Researcher: The target is an ArnR1-like winged helix-turn-helix domain-containing protein from Thermoprotei, possibly just one domain of it: MNPREKLLAMLKAMVDRLVSPSDVIASTGLPRYEVLAAFHVFEALGIVKRVYSRGNYRLYQLTEEGVKLLKALEKKGDIKIDVEEVSIEAQEGEATISVEA

The starting binder is a nanobody of 116 residues: EVQLQASGGGLVQAGGSLRLSCAASRSIFDFVVLGWYRQAPGKQRELVASIVDTDDLIYPDSVKGRFAISRDNAENTVYLQMNSLKPEDTAVYYCNTKDESGGDFWGQGTQVTVSS

Modelled complex:
Amino acid sequence: MNPREKLLAMLKAMVDRLVSPSDVIASTGLPRYEVLAAFHVFEALGIVKRVYSRGNYRLYQLTEEGVKLLKALEKKGDIKIDVEEVSIEAQEGEATISVEA
Amino acid sequence: EVQLQASGGGLVQAGGSLRLSCAASRSIFDFVVLGWYRQAPGKQRELVASIVDTDDLIYPDSVKGRFAISRDNAENTVYLQMNSLKPEDTAVYYCNTKDESGGDFWGQGTQVTVSS
Repeated sequence: MNPREKLLAMLKAMVDRLVSPSDVIASTGLPRYEVLAAFHVFEALGIVKRVYSRGNYRLYQLTEEGVKLLKALEKKGDIKIDVEEVSIEAQEGEATISVEA
Repeated sequence: EVQLQASGGGLVQAGGSLRLSCAASRSIFDFVVLGWYRQAPGKQRELVASIVDTDDLIYPDSVKGRFAISRDNAENTVYLQMNSLKPEDTAVYYCNTKDESGGDFWGQGTQVTVSS
């Protein structure tokens, strides 16, 4: 399974659900370390948000940006990610994911 | 093992209300998530309401302001109050609980049908 297929499988496992990384491991069959690492990236990029955390148990929900990424990955085409820095004196920094189908 | 018994479904006209109940076979204090999902024909099951960590409520935009999840700890029961019902709310509704040990428990569904 190539990296794009793995990414798609993980995002599909989260649609309209509250999930732990263990739930995603079970439904995708992907290696634990790959899923755990992916959740760090997903959270950092705003692809998921954490809705509960206690000890090692964490629950996540796919964000609107996560749903956009999923839909883009389901299409056969290149994905472009645009990143924009915002000035520190006026506004919070912001990064966006732009998708062309 | 946890048993969840959902009830309260039925046929209702658009604009009407229904209250769903989910009785649990053990204390609902044992769960970190109490929730309701629905599945319409030809669609994937989707979350419609959840209580996380006793009082943190989650609703998707499609039901926000119309549906309310609540709990009765003494009766070990979770409720879904559904108001201003629309035909697109027609689905089988399922209750769900999760515990901190990775337990994920589902009740049998109850049919809700909203006529126009």

How does it sit on the target?

Modeller: The structures and binding effects I describe are all inferred by computation, not observed. Numbering runs sequentially along each chain, without an antibody scheme.

The binder's Val32 in CDR1 and Val52 and Asp53 in CDR2 lie against target Tyr52, on a strand, while Ile58 rests on target Leu18 and Val51. In the framework, Leu47 touches target Leu18 and forms a backbone-to-backbone hydrogen bond with target Asp16, which also has the binder's like-charged Glu46 against it. From CDR3, Lys98 makes a salt bridge with target Asp23, on a helix. Glu100 makes one with target Arg54 and hydrogen-bonds to target Tyr52.

Researcher: What does Thr54→Glu do in CDR2?

Modeller: It is predicted to be harmless, but brings no gain. Neither threonine nor glutamate keeps a steady contact with the target, so the added charge has no evident partner. The starting design remains the current lead.

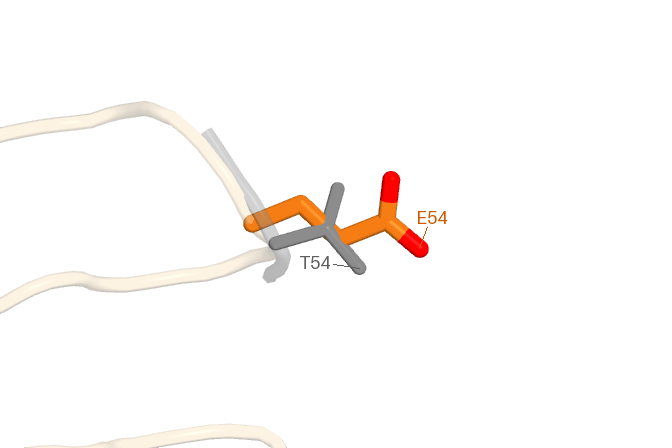
Thr54→Glu, with the old side chain in gray and the new in orange; target residues are blue in these close-ups, though none is near enough to appear here. These views use one predicted model apiece and draw its polar contacts as dashes; the text goes by what most predictions agree on, which may be fewer bonds.

Researcher: And Ile58→Val, in the same CDR?

Modeller: Predicted affinity is lower. Isoleucine lies against target Leu18 and Val51, whereas the valine design has no reliable placement on the target. Valine is one carbon smaller and may cover that hydrophobic surface less well, but that is an inference from the old contacts alone.

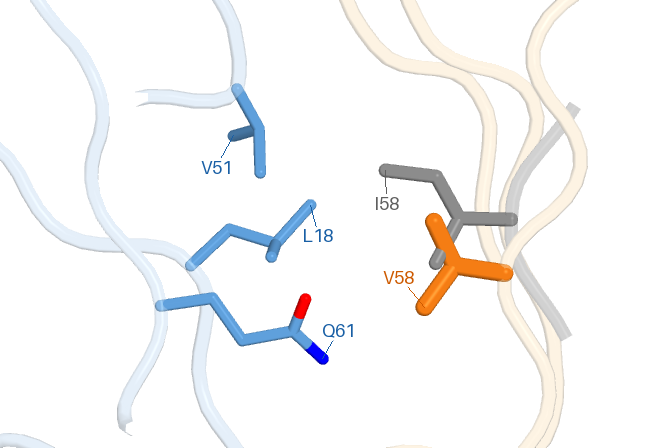
Ile58→Val beside target Leu18, Val51 and Gln61.

Researcher: What about Glu100→Tyr in CDR3?

Modeller: The modelled interaction stays about the same. Glutamate's salt bridge to target Arg54 and hydrogen bond to target Tyr52 give way to a ring that only grazes those residues and target Tyr57. Elsewhere, binder Val32 gains contact with that Tyr57, and binder Asp104 comes near the like-charged target Asp23. Glutamate's polar bonds seem dispensable in this design, but tyrosine offers no advantage, so Glu100 stays.

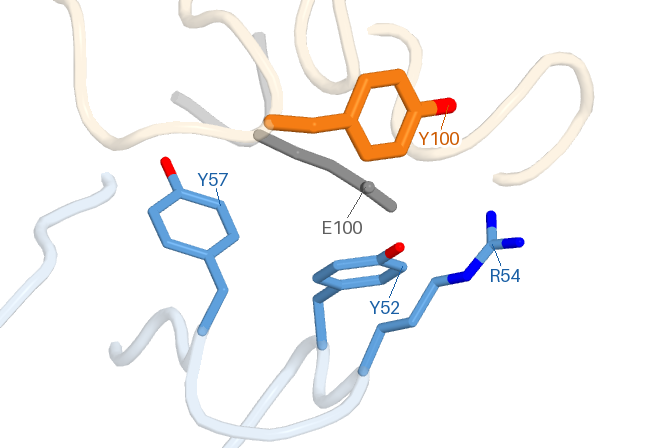
Glu100→Tyr with target Tyr52, Arg54 and Tyr57.

Researcher: How does Val52→Ile in CDR2 fare?

Modeller: Predicted affinity is much higher, and this design becomes the current lead. Valine reaches only target Tyr52, while isoleucine also meets target Leu18 and Leu59. Its extra carbon probably fills space among these side chains, shielding more nonpolar surface from water.

The neighbours adjust too. Binder Val33 takes up contact with target Leu18 as Leu47 and Ile58 give it up, and binder Val32 gains target Tyr57. Binder Asp104 now sits close to target Asp23.

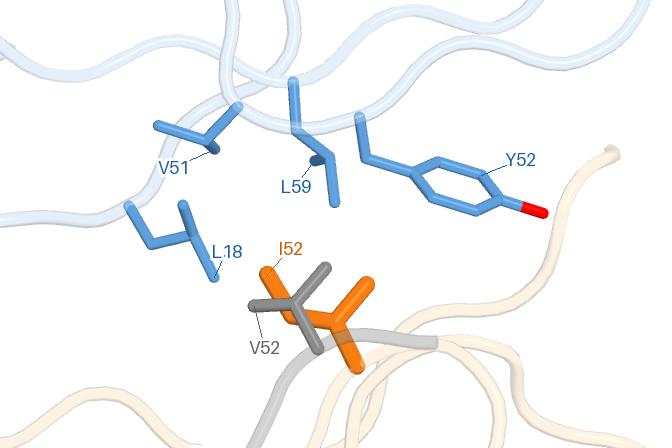
Val52→Ile among target Leu18, Val51, Tyr52 and Leu59.

Researcher: What happens with Ile52→Lys?

Modeller: The modelled interaction gets far weaker, and no dependable pose emerges. Lysine would bring a positive charge to the spot where isoleucine meets target Leu18, Tyr52 and Leu59. Taking a charge out of water without a compensating partner is costly, which is the likely explanation. Ile52 stays.

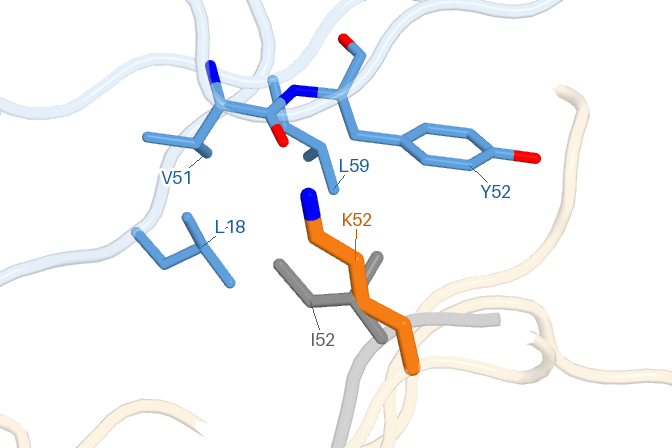
Ile52→Lys, laid onto the earlier design's pose, with target Leu18, Val51, Tyr52 and Leu59.

Researcher: And Asp104→Pro in CDR3?

Modeller: That is predicted to be very harmful. Aspartate sits near the like-charged target Asp23, and the proline design cannot be placed with confidence. Proline removes the charge, but it also restricts the backbone and has no side-chain group for hydrogen bonding. Either could matter here.

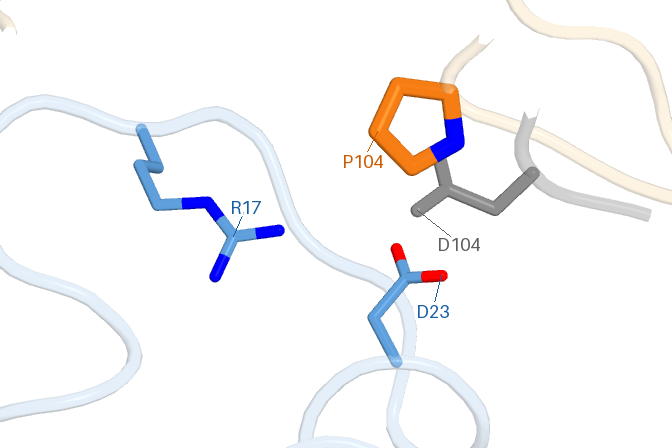
Asp104→Pro near target Arg17 and Asp23.

Researcher: What does Gly102→Pro do in that loop?

Modeller: It lowers predicted affinity. Glycine has no steady target contact, while proline settles against target Ser22 and Ala26, and the whole pose shifts. Binder Arg45 reaches target Asp16, Asp53 hydrogen-bonds to target Tyr52, and the backbone of Gly103 bonds to target Asp23. Binder Glu46 also leaves the like-charged target Asp16.

Against that, binder Val32 loses target Tyr52 and Val33 loses target Leu18. The new contacts apparently do not repay the disturbed hydrophobic packing, so Gly102 stays.

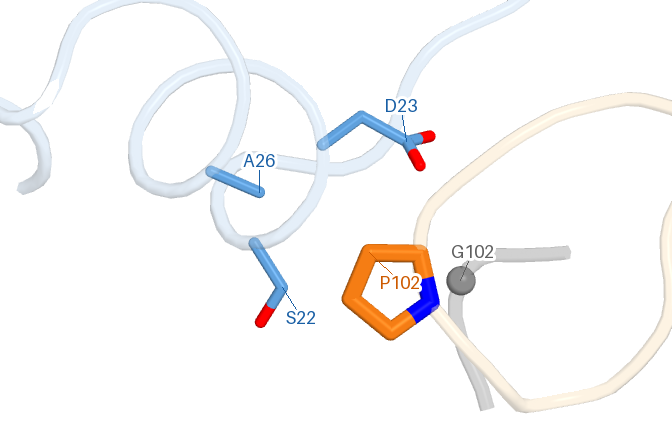
Gly102→Pro with target Ser22, Asp23 and Ala26, the old binder laid onto the new pose.

Researcher: How about Asp104→Asn?

Modeller: The substitution is predicted to be helpful, and it joins Ile52 in the current lead. Aspartate faces target Asp23 with a like charge, whereas asparagine hydrogen-bonds to it. The two have nearly the same shape, but the amide is neutral and can donate a hydrogen bond, so a repulsion plausibly becomes an attraction. Binder Lys98 also gains a hydrogen bond to the backbone of target Leu18.

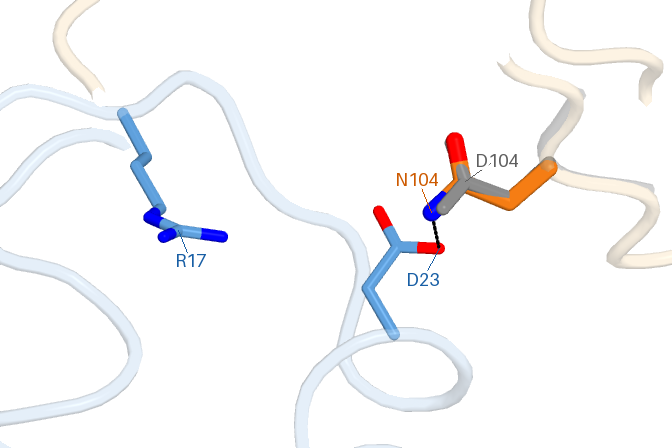
Asp104→Asn near target Arg17 and Asp23.

Researcher: What comes of Asp99→Tyr, also in CDR3?

Modeller: Predicted affinity is much lower. Both side chains merely brush target Tyr57, so direct contacts do not explain it. Elsewhere, binder Ile52 trades target Leu59 for Val51, binder Leu47 replaces Val33 against target Leu18, and binder Glu100 leans on target Arg54. Aspartate may help shape the loop, with the effect passing indirectly to the hydrophobic contacts.

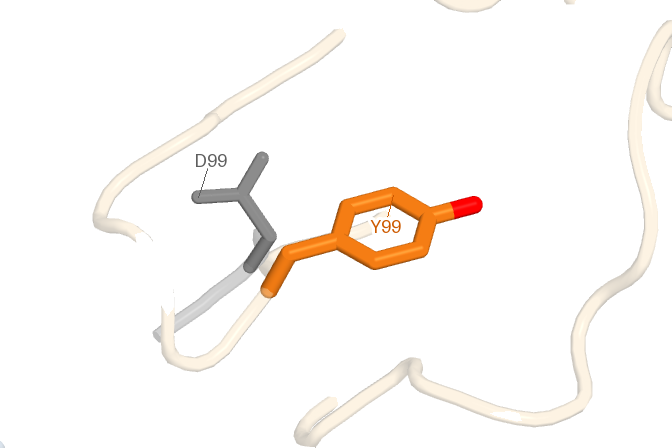
Asp99→Tyr, with no target residue near enough to be drawn.

Researcher: And Asn104→Leu?

Modeller: The modelled interaction weakens sharply, leaving no trustworthy pose. Leucine is close to asparagine in size but cannot make its hydrogen bond to target Asp23. Together with the proline result, this suggests that removing the negative charge is not enough, and that the target's carboxylate needs a polar partner. Asn104 stays.

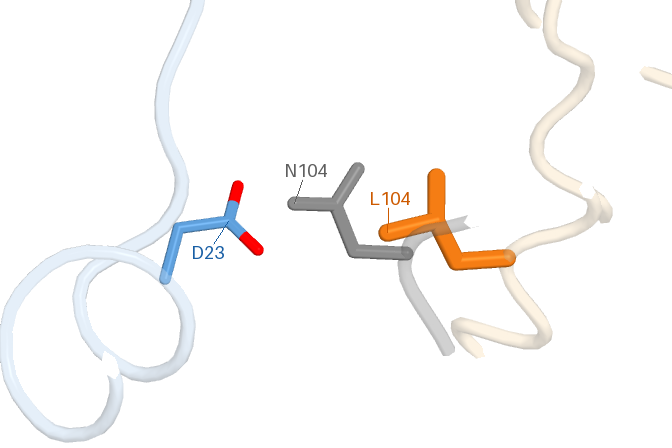
Asn104→Leu beside target Asp23.

Researcher: What about Ser50→Tyr in CDR2?

Modeller: It is predicted to be strongly harmful. Serine hardly reaches target Leu18, and tyrosine does press against it. However, binder Val33 and Ile52 both lose target Leu59, and binder Glu100 shifts its packing from target Tyr57 to Arg54. The ring probably takes up room that its neighbours need to sit closely.

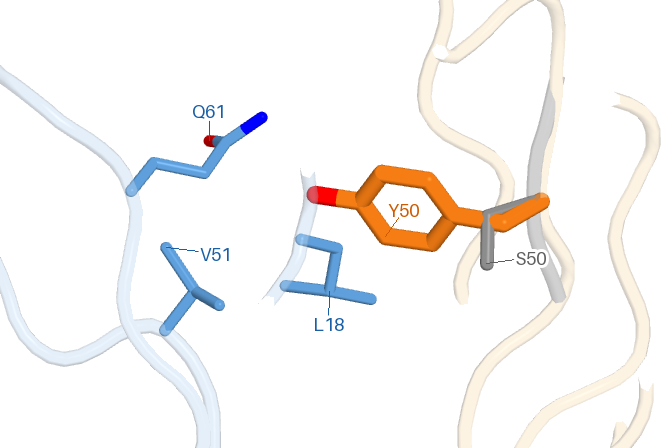
Ser50→Tyr with target Leu18, Val51 and Gln61.

Researcher: Does Ser50→Phe behave any differently?

Modeller: Predicted affinity is again far lower than for the current lead. Phenylalanine also turns serine's glancing contact with target Leu18 into a fuller one, and binder Ile52 again loses target Leu59. Binder Val33 loses target Leu18, and Lys98 loses its bond to that residue's backbone. New contacts from binder Leu47 to target Leu18 and Glu100 to target Arg54 do not compensate. Since both rings fare badly, bulk is a likelier cause than tyrosine's hydroxyl, and Ser50 stays.

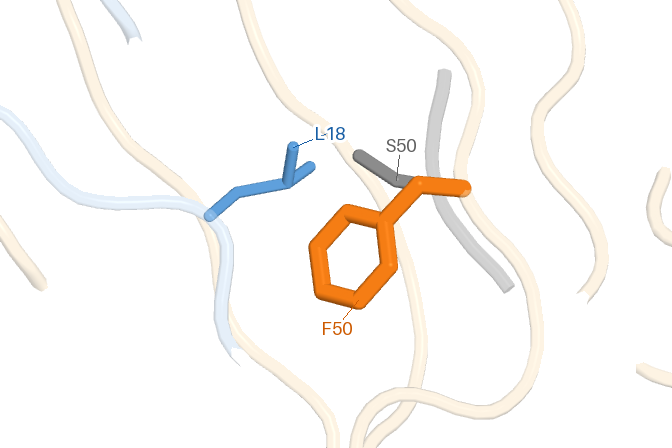
Ser50→Phe beside target Leu18.

Researcher: How does Lys98→Arg in CDR3 turn out?

Modeller: The modelled interaction gets weaker. Arginine keeps lysine's salt bridge with target Asp23 and its hydrogen bond to the backbone of target Leu18. It even adds a hydrogen bond to target Tyr57 and contact with target Leu59.

But binder Val32 loses target Tyr57, and Val33 loses target Leu18 and Leu59, although binder Leu47 gains target Leu18 and Ile52 gains target Val51. The broader guanidinium group seems to make its contacts at the expense of CDR1, so lysine is retained.

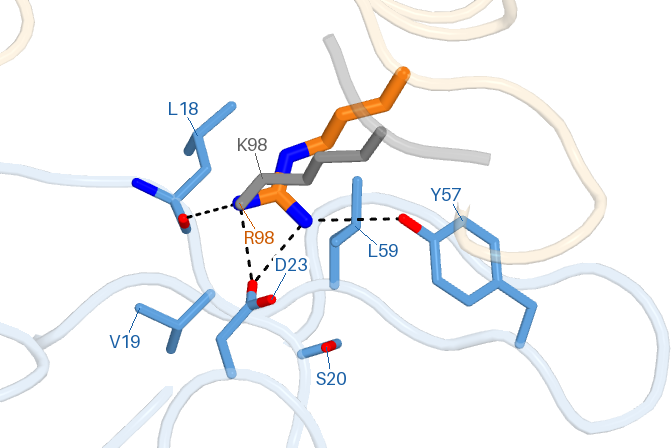
Lys98→Arg with target Leu18, Asp23, Tyr57 and Leu59 among the surrounding residues.

Researcher: What does Ile52→Glu do?

Modeller: It is predicted to be very harmful, and the binder has no convincing placement. A carboxylate replaces the hydrocarbon that lies against target Leu18, Tyr52 and Leu59. Lysine also does badly here, so this patch appears to reject charge of either sign.

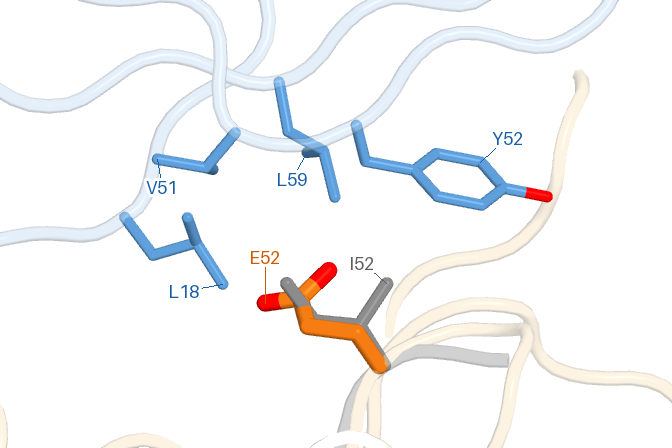
Ile52→Glu, laid onto the earlier design's pose, with target Leu18, Val51, Tyr52 and Leu59.

Researcher: And Asp56→Phe in CDR2?

Modeller: Predicted affinity is lower. Like aspartate, phenylalanine only skims target Val51, so the ring finds little to cover. Binder Asp53 gains a hydrogen bond to target Tyr52, and Ile58 replaces Val33 against target Leu18. Binder Glu100 loses its bond to target Tyr52 and its contact with target Tyr57. Any cost seems to be indirect.

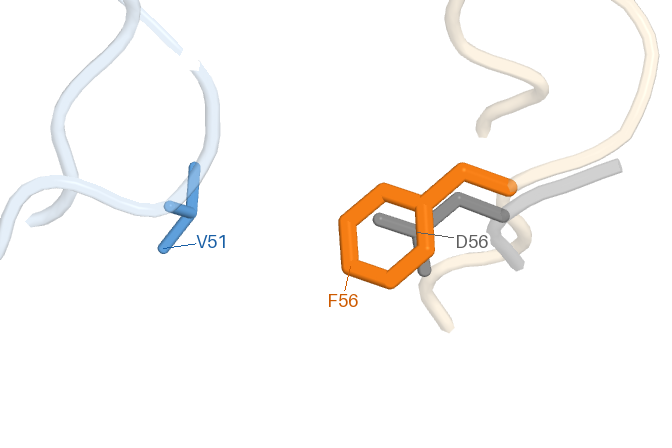
Asp56→Phe near target Val51.

Researcher: What is the effect of Asn104→Ser?

Modeller: The modelled interaction is weaker with serine. It is polar but shorter, and makes only marginal contact with target Asp23, where asparagine forms a hydrogen bond. Binder Glu100 also loses its hold on target Tyr52 and Tyr57, and binder Ile58 displaces Val33 at target Leu18. This position probably needs reach as well as polarity, and it keeps asparagine.

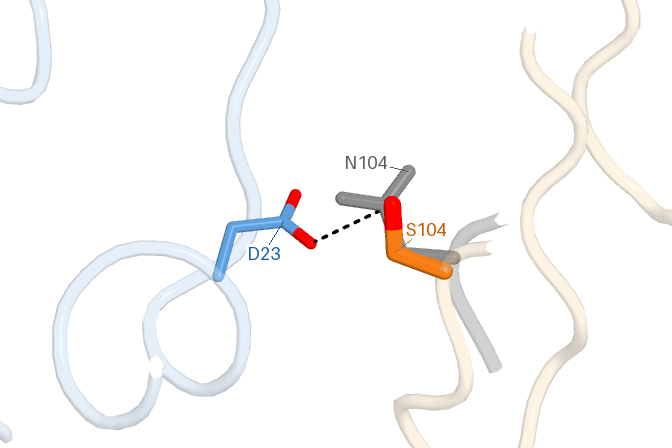
Asn104→Ser beside target Asp23.

Researcher: How about Ile52→Leu?

Modeller: That is predicted to be harmful. Leucine keeps target Tyr52 but loses isoleucine's contacts with target Leu18 and Leu59. Binder Ile58 picks up target Leu18, and binder Asp53 takes over from Glu100 in hydrogen-bonding to target Tyr52. The two isomers differ only in where they branch, so shape appears to count alongside hydrophobicity. Ile52 stays.

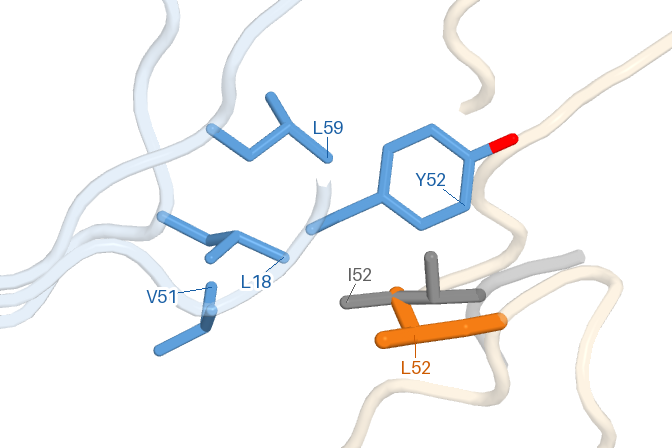
Ile52→Leu among target Leu18, Val51, Tyr52 and Leu59.

Researcher: And Asp56→Tyr?

Modeller: Predicted affinity falls. Tyrosine gets no closer a grip on target Val51 than aspartate's faint one. As with phenylalanine, binder Val33 loses target Leu18, and Glu100 loses its bond to target Tyr52 and contact with target Tyr57. The contacts do not show why a change at this edge spreads so far. Asp56 stays.

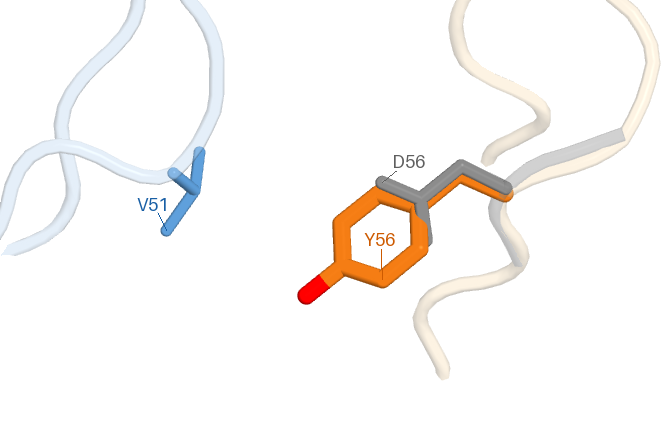
Asp56→Tyr near target Val51.

Researcher: Which design is best overall?

Modeller: The one carrying Val52→Ile + Asp104→Asn. Its predicted affinity is much higher than that of the starting design, though the modelled interface is only moderately confident and real binding is unknown.

Its sequence is: EVQLQASGGGLVQAGGSLRLSCAASRSIFDFVVLGWYRQAPGKQRELVASIIDTDDLIYPDSVKGRFAISRDNAENTVYLQMNSLKPEDTAVYYCNTKDESGGNFWGQGTQVTVSS

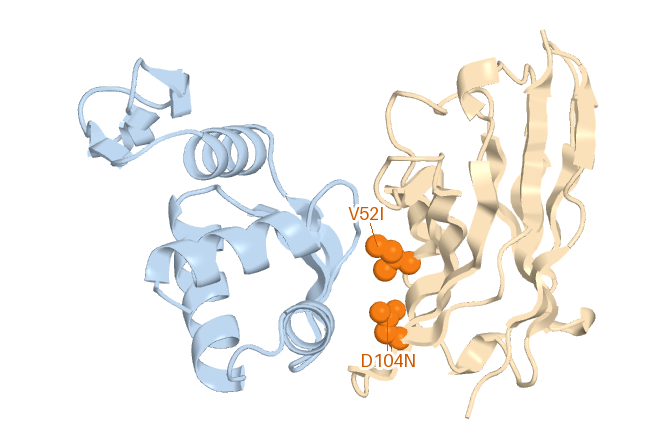
The final complex, with the target in pale blue, the binder in pale orange and the side chains that differ from the start as orange spheres.

Researcher: So what does this target want from a binder?

Modeller: The predictions favor closely fitted hydrophobic side chains over target Leu18, Tyr52, Tyr57 and Leu59. Isoleucine at binder position 52 suits this patch better than valine or leucine, with Val32 and Val33 alongside. At target Asp23, they favor lysine at binder position 98 for the salt bridge, and asparagine at 104 as a neutral hydrogen-bond donor with enough reach.

Around these, binder Asp53 and Glu100 meet target Tyr52, though position 100 tolerates tyrosine in the starting design. In the framework, Tyr37 lies on target Arg17 and bonds to the backbone of target Leu18, while Leu47 pairs its backbone with target Asp16. No substitution tests those framework contacts.

On the binder, the predictions argue against charge at 52, aromatic rings at 50 or 56, tyrosine at 99, proline at 102 or 104, and leucine or serine at 104. Trimming Ile58 to valine is also unfavorable in the starting design. Extra contacts, such as those from arginine at 98, tend to lower predicted affinity when they come at the cost of the existing hydrophobic fit.